User: The target is a DUF4329 domain-containing protein from Stenotrophomonas.

Target sequence: MNRFAIALAAFASLATATAAAGEVEKVAVPNVGTITYEHLFDAVSEANEGLDDFMARISPRLRAFSDETGFEACGVVARNDEGRFAVAIGTNHSHVACVNFASKVPQGFQPTMETIHSHGGEKTFAASATDIALLGKDAFGSRSRTSLRVTGQNLHMFSKTDYHGGAGYLATPNGAIYQNGPKSVREVAAR

Starting minibinder: MKKQKIEIFVPVFPLDGKINIDFKVKIGKNLIMTVSIVELDENASEEEIEEEIKFFVDLFKEKF

Computed backbone of the complex, before any changes:
């Protein structure tokens, strides 16, 4: 495994270094400019802990942050050559989005395509600067303040739709929900 | 403005009595943006779900 060539190490000290807990920085997003990034915590799986159990174990920490602040938290799942998993959890101070950076995984781990995130807190909020930067003002009218109400349809109907779901975890108060495709959703309880 | 290669994944799932529509947007090689702005009534129609998906997919394709 490449331990970050000198050039990568120099770049990591400016762009890819994990911030200390509570440290706020600005990070670049293509076509958006810079947005806020605040590192919240790192976590590493125990030697015999599978990914589901690991994600479910840390999910309450993401959920607690989101309940307190209204902001989403997220991270890219990483693994090392020994089969351990790790994640660096951060936030962009957005109520509705979270940008995961493959370069922000804990040292010694390689990013995967798997992610974990939490939904923001209450449904009513004033859009933050990051909310606007990522989604634009037009996304926040009736859509961003309340759930739309539509009558006459059954949630089971959307199972007929060929929605393409990305693999990932959603943090819940008592565990996580994993989805890998529109019909591959499972709950994982925290122990 | 330089357009990025993007891939968009759209998990749709029930949560707490609502239909949640998340977006997972891979932007180039190094960024994955999750968006969880859409929460519809449990009785939302398939047509409404698809309209919300189209709106945000078009937004992301235009933005990135």
């Amino acid at each position: 495994m490449n331990r970050f060539a000198i050039a990568l190490a120099a770049f990591a000290s400016l762009a890819t270094a994990t911030a200390a807990a509570g440290e706020v920085e600005k990070v670049a997003v293509p076509n958006v400019g810079t947005i806020t990034y605040e590192h919240l915590f790192d976590a590493v799986s125990e030697a015999n802990e599978g990914l589901d159990d690991f994600m479910a174990r840390i999910s309450p920490r993401l959920r607690a942050f989101s309940d307190e602040t209204g902001f989403e938290a997220c991270g890219v799942v990483a693994r090392n050559d020994e089969g351990r998993f790790a994640v660096a959890i951060g936030t962009n101070h957005s109520h509705v989005a979270c940008v995961n950076f493959a370069s922000k995984v804990p040292q010694g781990f390689q990013p995967t395509m798997e992610t974990i995130h939490s939904h923001g807190g209450e449904k009513t909020f004033a859009a933050s600067a990051t909310d606007i930067a990522l989604l634009g003002k037009d996304a926040f009218g009736s859509r961003s303040r309340t759930s739309l109400r539509v009558t006459g349809q059954n949630l089971h109907m959307f199972s007929k739709t060929d929605y393409h779901g990305g693999a990932g975890y959603l943090a819940t108060p008592n565990g996580a929900i994993y989805q890998n495709g529109p019909k591959s959703v499972r709950e994982v309880a925290a122990r | 403005m330089k357009k990025q290669k993007i891939e968009i994944f759209v998990p749709v799932f029930p949560l707490d009595g609502k239909i949640n529509i998340d977006f997972k947007v891979k932007i180039g090689k190094n960024l994955i943006m999750t968006v969880s702005i859409v929460e519809l009534d449990e009785n939302a129609s398939e047509e409404e779900i698809e309209e919300e998906i189209k709106f945000f997919v078009d937004l992301f394709k235009e933005k990135f």

Expert: The structures and binding effects described here, however plausible, are computed rather than measured.

User: What do the binder mutations K29D and N30D do?

Expert: Predicted binding is stronger, so this becomes the parent sequence. In a binder loop, D30 keeps the backbone hydrogen bond to target A102, adds bonds to A102 and S103, and rests against F101. Binder D29 only grazes the target, so D30 probably matters more, though the two are not separated.

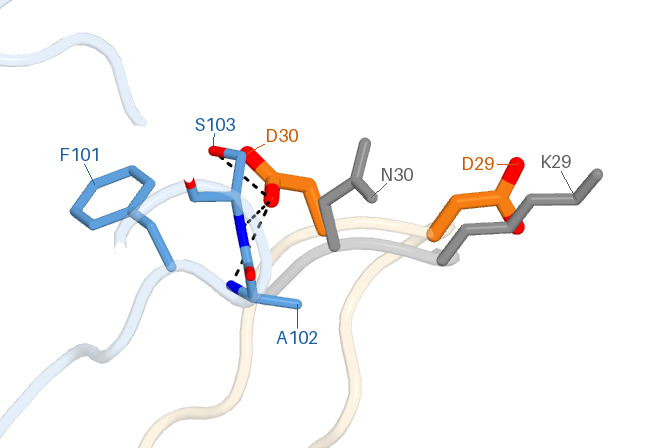
N30D and K29D near target F101, A102 and S103, with old side chains gray, new ones orange and target residues blue. Dashes in these pictures mark polar contacts in a single prediction; the discussion ignores those that don't recur across predictions.

User: What about P11F with I37F?

Expert: The pair gives a poorer predicted binder. Both loop positions stay in contact: F11 trades target G166 for G165 and G181, while F37 trades target A139 for L135. The rings may be too bulky here.

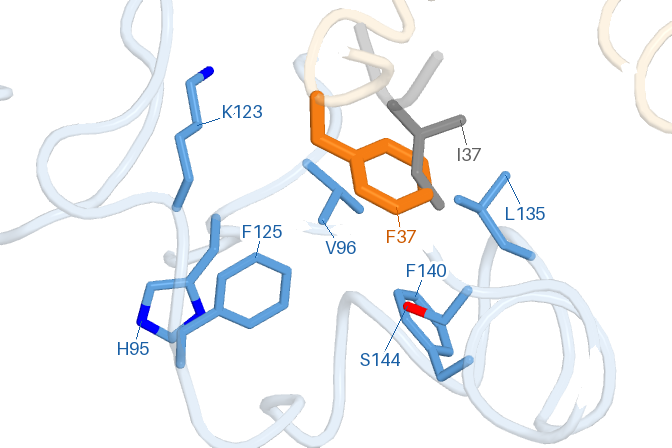
I37F near target V96, L135 and F140.

User: And E52L with F56H, in the helix?

Expert: Predicted binding is weaker. E52's salt bridges to target R143 and R145 disappear, as does F56's contact with target A139. Neither replacement engages steadily, which suggests a loosened helix.

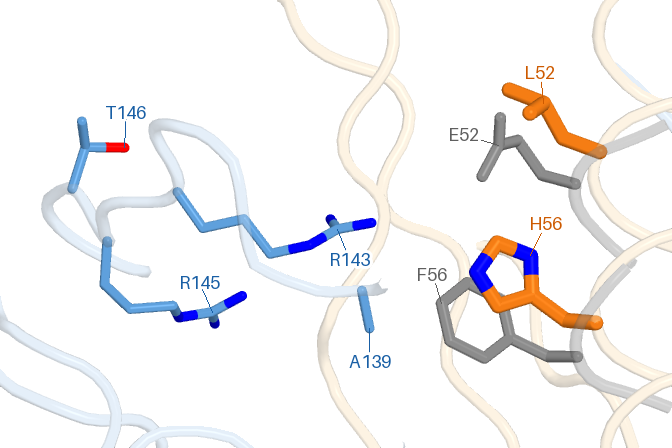
E52L and F56H near target A139, R143 and R145.

User: How do I32S and L59F fare?

Expert: They are about level by the score, and the parent sequence stays. Strand residue S32 loses isoleucine's contact with target T115 but still pairs with the backbone of N100. In the helix, F59 meets target L135 just as leucine does.

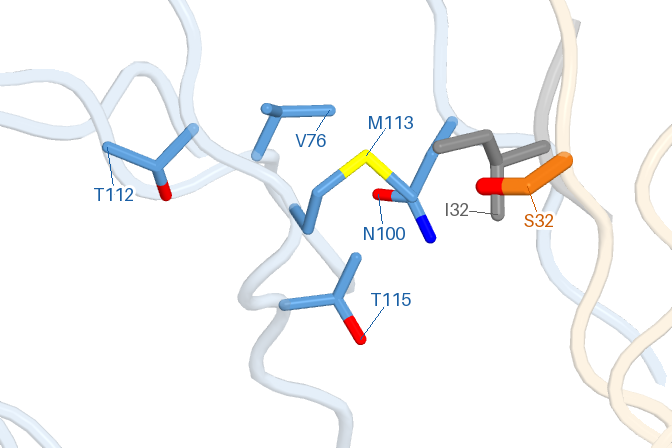
I32S near target N100 and T115.

User: What happens with V12Y and L31V?

Expert: This step is inferior by the score. Both strand positions lose hydrophobic contact: Y12 gives up target F158, and the shorter V31 keeps target F101 but no longer reaches V29 or P30. The binder also shifts.

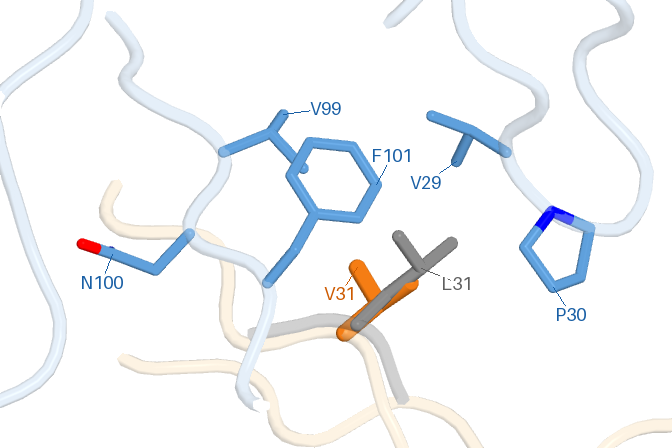
L31V near target V29, P30 and F101.

User: What about Q4F and K63L?

Expert: Predicted binding is far weaker. At the helix end, L63 touches target V32 but loses lysine's contact with L134 and its hydrogen bond to the A133 backbone, which a leucine side chain cannot make. Loop residue F4 adds contact with target N31, so the lysine seems the likelier loss.

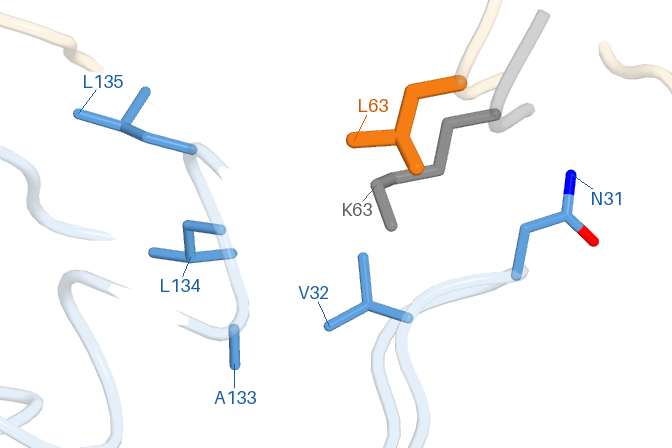
K63L near target V32, A133 and L134.

User: And Q4E with I19N?

Expert: That makes a poorer predicted binder. E4 still lies against target P30. Strand residue 19 leaves the target's hydrophobic L155, M157 and F158 for V150 and T151, and its new hydrogen bond to V150 may not repay the lost burial.

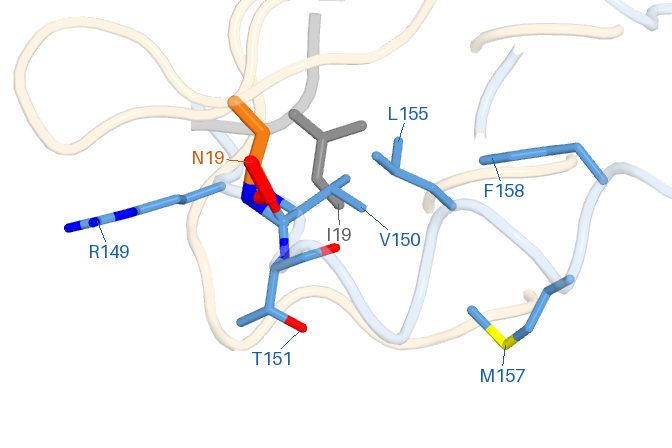
I19N near target V150, L155, M157 and F158.

User: What comes of G17Q and I32L?

Expert: The result is far inferior by the score. Loop residue Q17 loses glycine's faint contacts, L32 keeps its backbone pairing with target N100 but leaves T115, and the binder moves. Serine at 32 also loses T115 without an overall penalty, so removing the flexible glycine, or leucine's shape, may matter more.

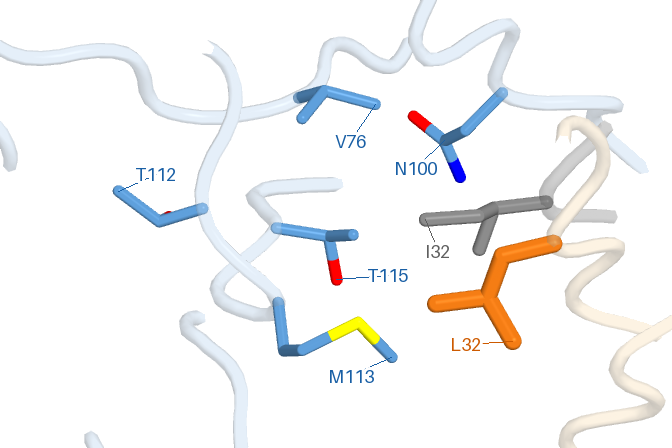
I32L near target V76, N100 and T115.

User: How about L31M with K63F?

Expert: Predicted binding is much weaker. The binder repositions, and M31 adds target V99 to leucine's contacts. F63 lies along target L134, L135 and G136 but, like L63, lacks the bond to A133, again suggesting that lysine's polar tip matters.

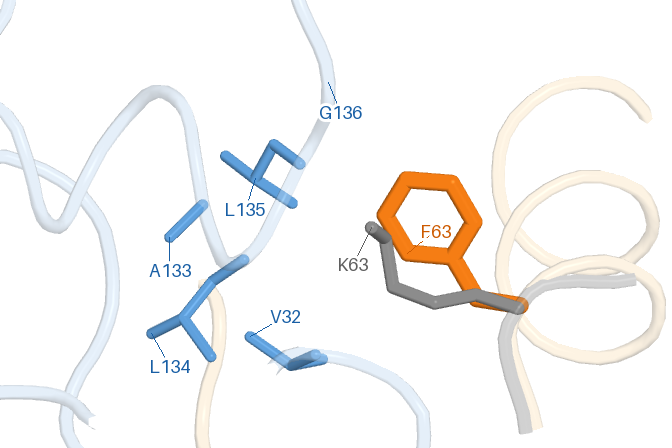
K63F near target A133, L134, L135 and G136.

User: What do P11L and T34W do?

Expert: They yield a poorer predicted binder. L11 loses target G166. Strand residue W34 gains target T115, A167 and G168, but gives up threonine's side-chain bond to the C98 backbone. The binder shifts, perhaps to accommodate the large ring.

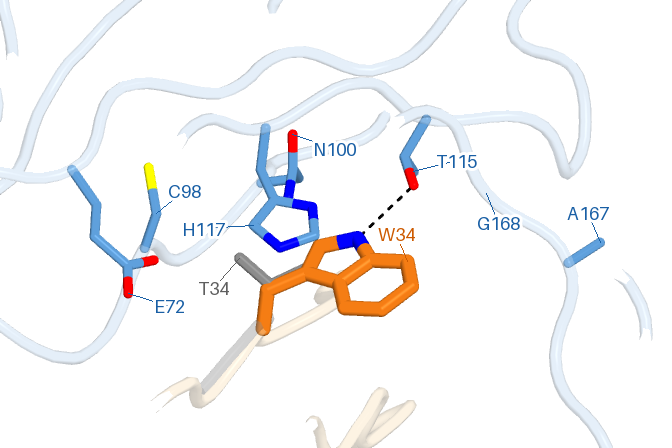
T34W near target C98, T115, H117 and A167.

User: And L15K with I37K?

Expert: By the score, this is far inferior. Strand residue K15 reaches target N154, but K37 loses isoleucine's packing against target V96, A139 and F140. Binder D22 and S36 also lose their bonds to target H117. Placing charges near nonpolar surfaces may be costly.

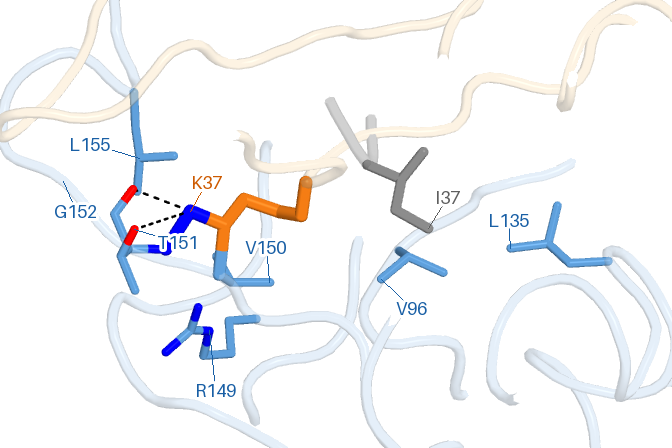
I37K near target V96, R149 and T151.

User: What about Q4A and E51A?

Expert: Predicted binding weakens. A4 only brushes target P30, where glutamine sits snugly, and helix residue A51 loses a marginal contact with target R143. Binder K63 also loses its backbone bond to target N31. These small losses may add up.

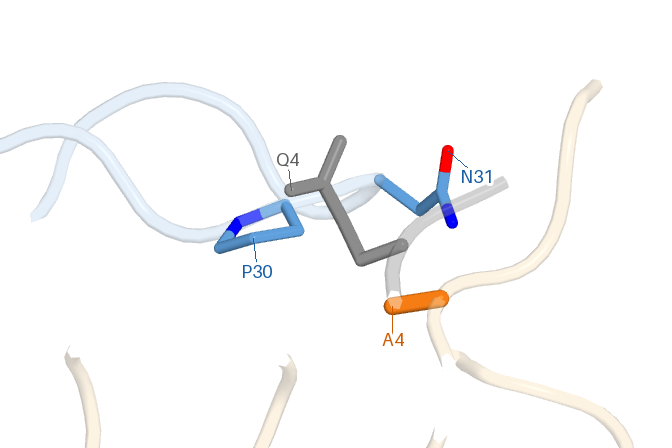
Q4A near target P30 and N31.

User: How does F9V with D22Q turn out?

Expert: It is a much poorer predicted binder. Strand residue D22 bonds to both target H117 and H119, whereas Q22 holds only H119; a carboxylate plausibly suits this histidine pair better. On another strand, V9 swaps target G166 for Y163 and G165, which may also contribute.

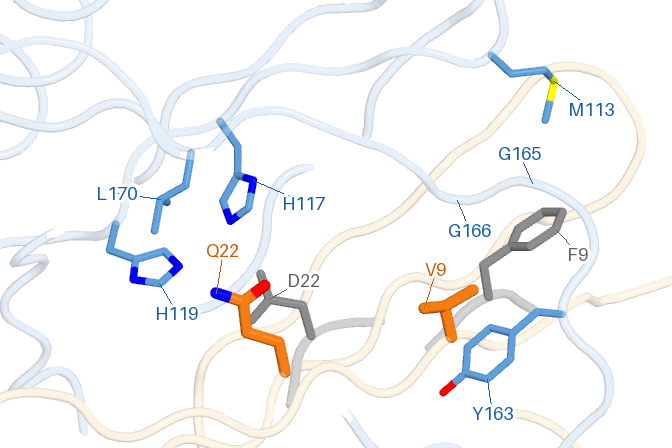
F9V and D22Q near target H117, H119, Y163 and G166.

User: And D30N with F55W?

Expert: This step is inferior by the score. N30 keeps the hydrogen bonds to target A102 and S103 but loses contact with F101. Helix residue W55 keeps target A139 but loses R143, and the binder shifts. Either mutation could be responsible.

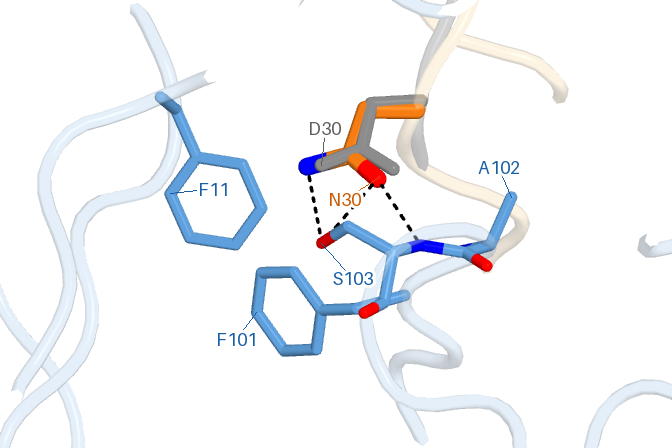
D30N near target F101, A102 and S103.

User: What about L31M with I37Q?

Expert: Predicted binding is stronger, and both mutations enter the parent sequence. The binder shifts, with flexible M31 again reaching target V99. Q37 leaves target A139 and F140, keeps V96, and bonds to the backbones of G120 and E122, which seems to suit a neutral amide. Neither mutation is isolated, but K63F now looks the likelier cause of the earlier setback with L31M.

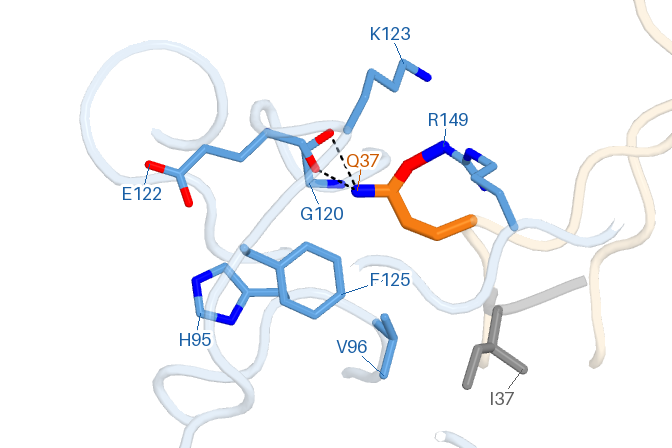
I37Q near target V96, G120 and E122.

User: What do D30T and A44Q do?

Expert: They make a far poorer predicted binder. T30 retains only the backbone pairing with target A102, losing F101 and S103, and the binder moves. Loop position 44 has no stable contact either way, which points to the loss of aspartate.

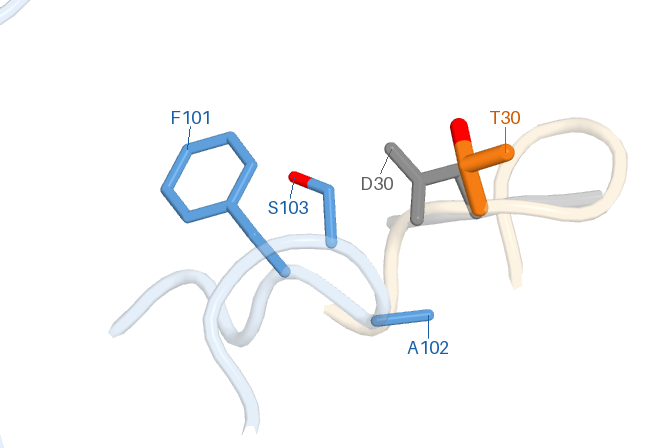
D30T near target F101, A102 and S103.

User: And M31I with E39Q?

Expert: Predicted binding is weaker. I31 loses target V29 and V99; like valine, it branches near the backbone and may lack the reach. On a separate strand, neutral Q39 forfeits the salt bridge to target K123.

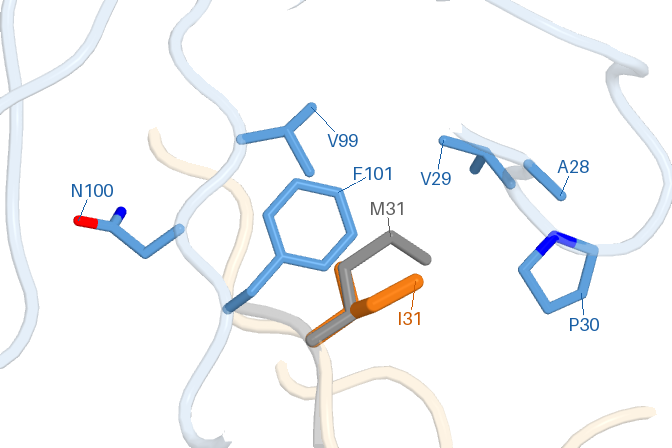
M31I near target V29, P30, V99 and F101.

User: Which design is best overall?

Expert: The one carrying K29D, N30D, L31M and I37Q, a far better predicted binder than the start.

Its sequence: MKKQKIEIFVPVFPLDGKINIDFKVKIGDDMIMTVSQVELDENASEEEIEEEIKFFVDLFKEKF

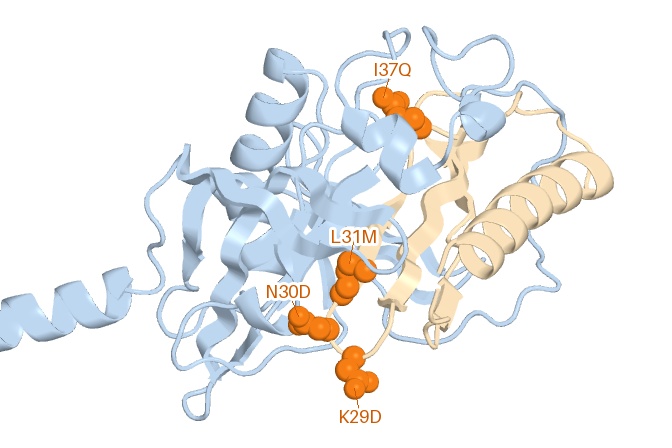
The final complex, with the target pale blue, the binder pale orange and side chains that differ from the start as orange spheres.

User: What does this target want from a binder?

Expert: The predictions favor a binder segment, positions 30 to 36, whose backbone pairs with target A102, N100, C98 and V96. Side-chain preferences are inferred from paired mutations. They point to aspartate at 30 beside target F101 and S103, a long, flexible hydrophobic residue at 31 reaching target V29 and V99, compact threonine at 34, and glutamine at 37 for the target backbone at G120 and E122.

Around that segment, they favor aspartate at 22 for the target's histidine pair, a hydrophobic residue at 19 against target L155, glutamate at 39 opposite target K123, and lysine at 63 for the backbone of target A133. They disfavor hydrophobic replacements at binder position 63, valine or isoleucine at 31, threonine at 30, bulky rings at 34 or 37, and lysine at 37.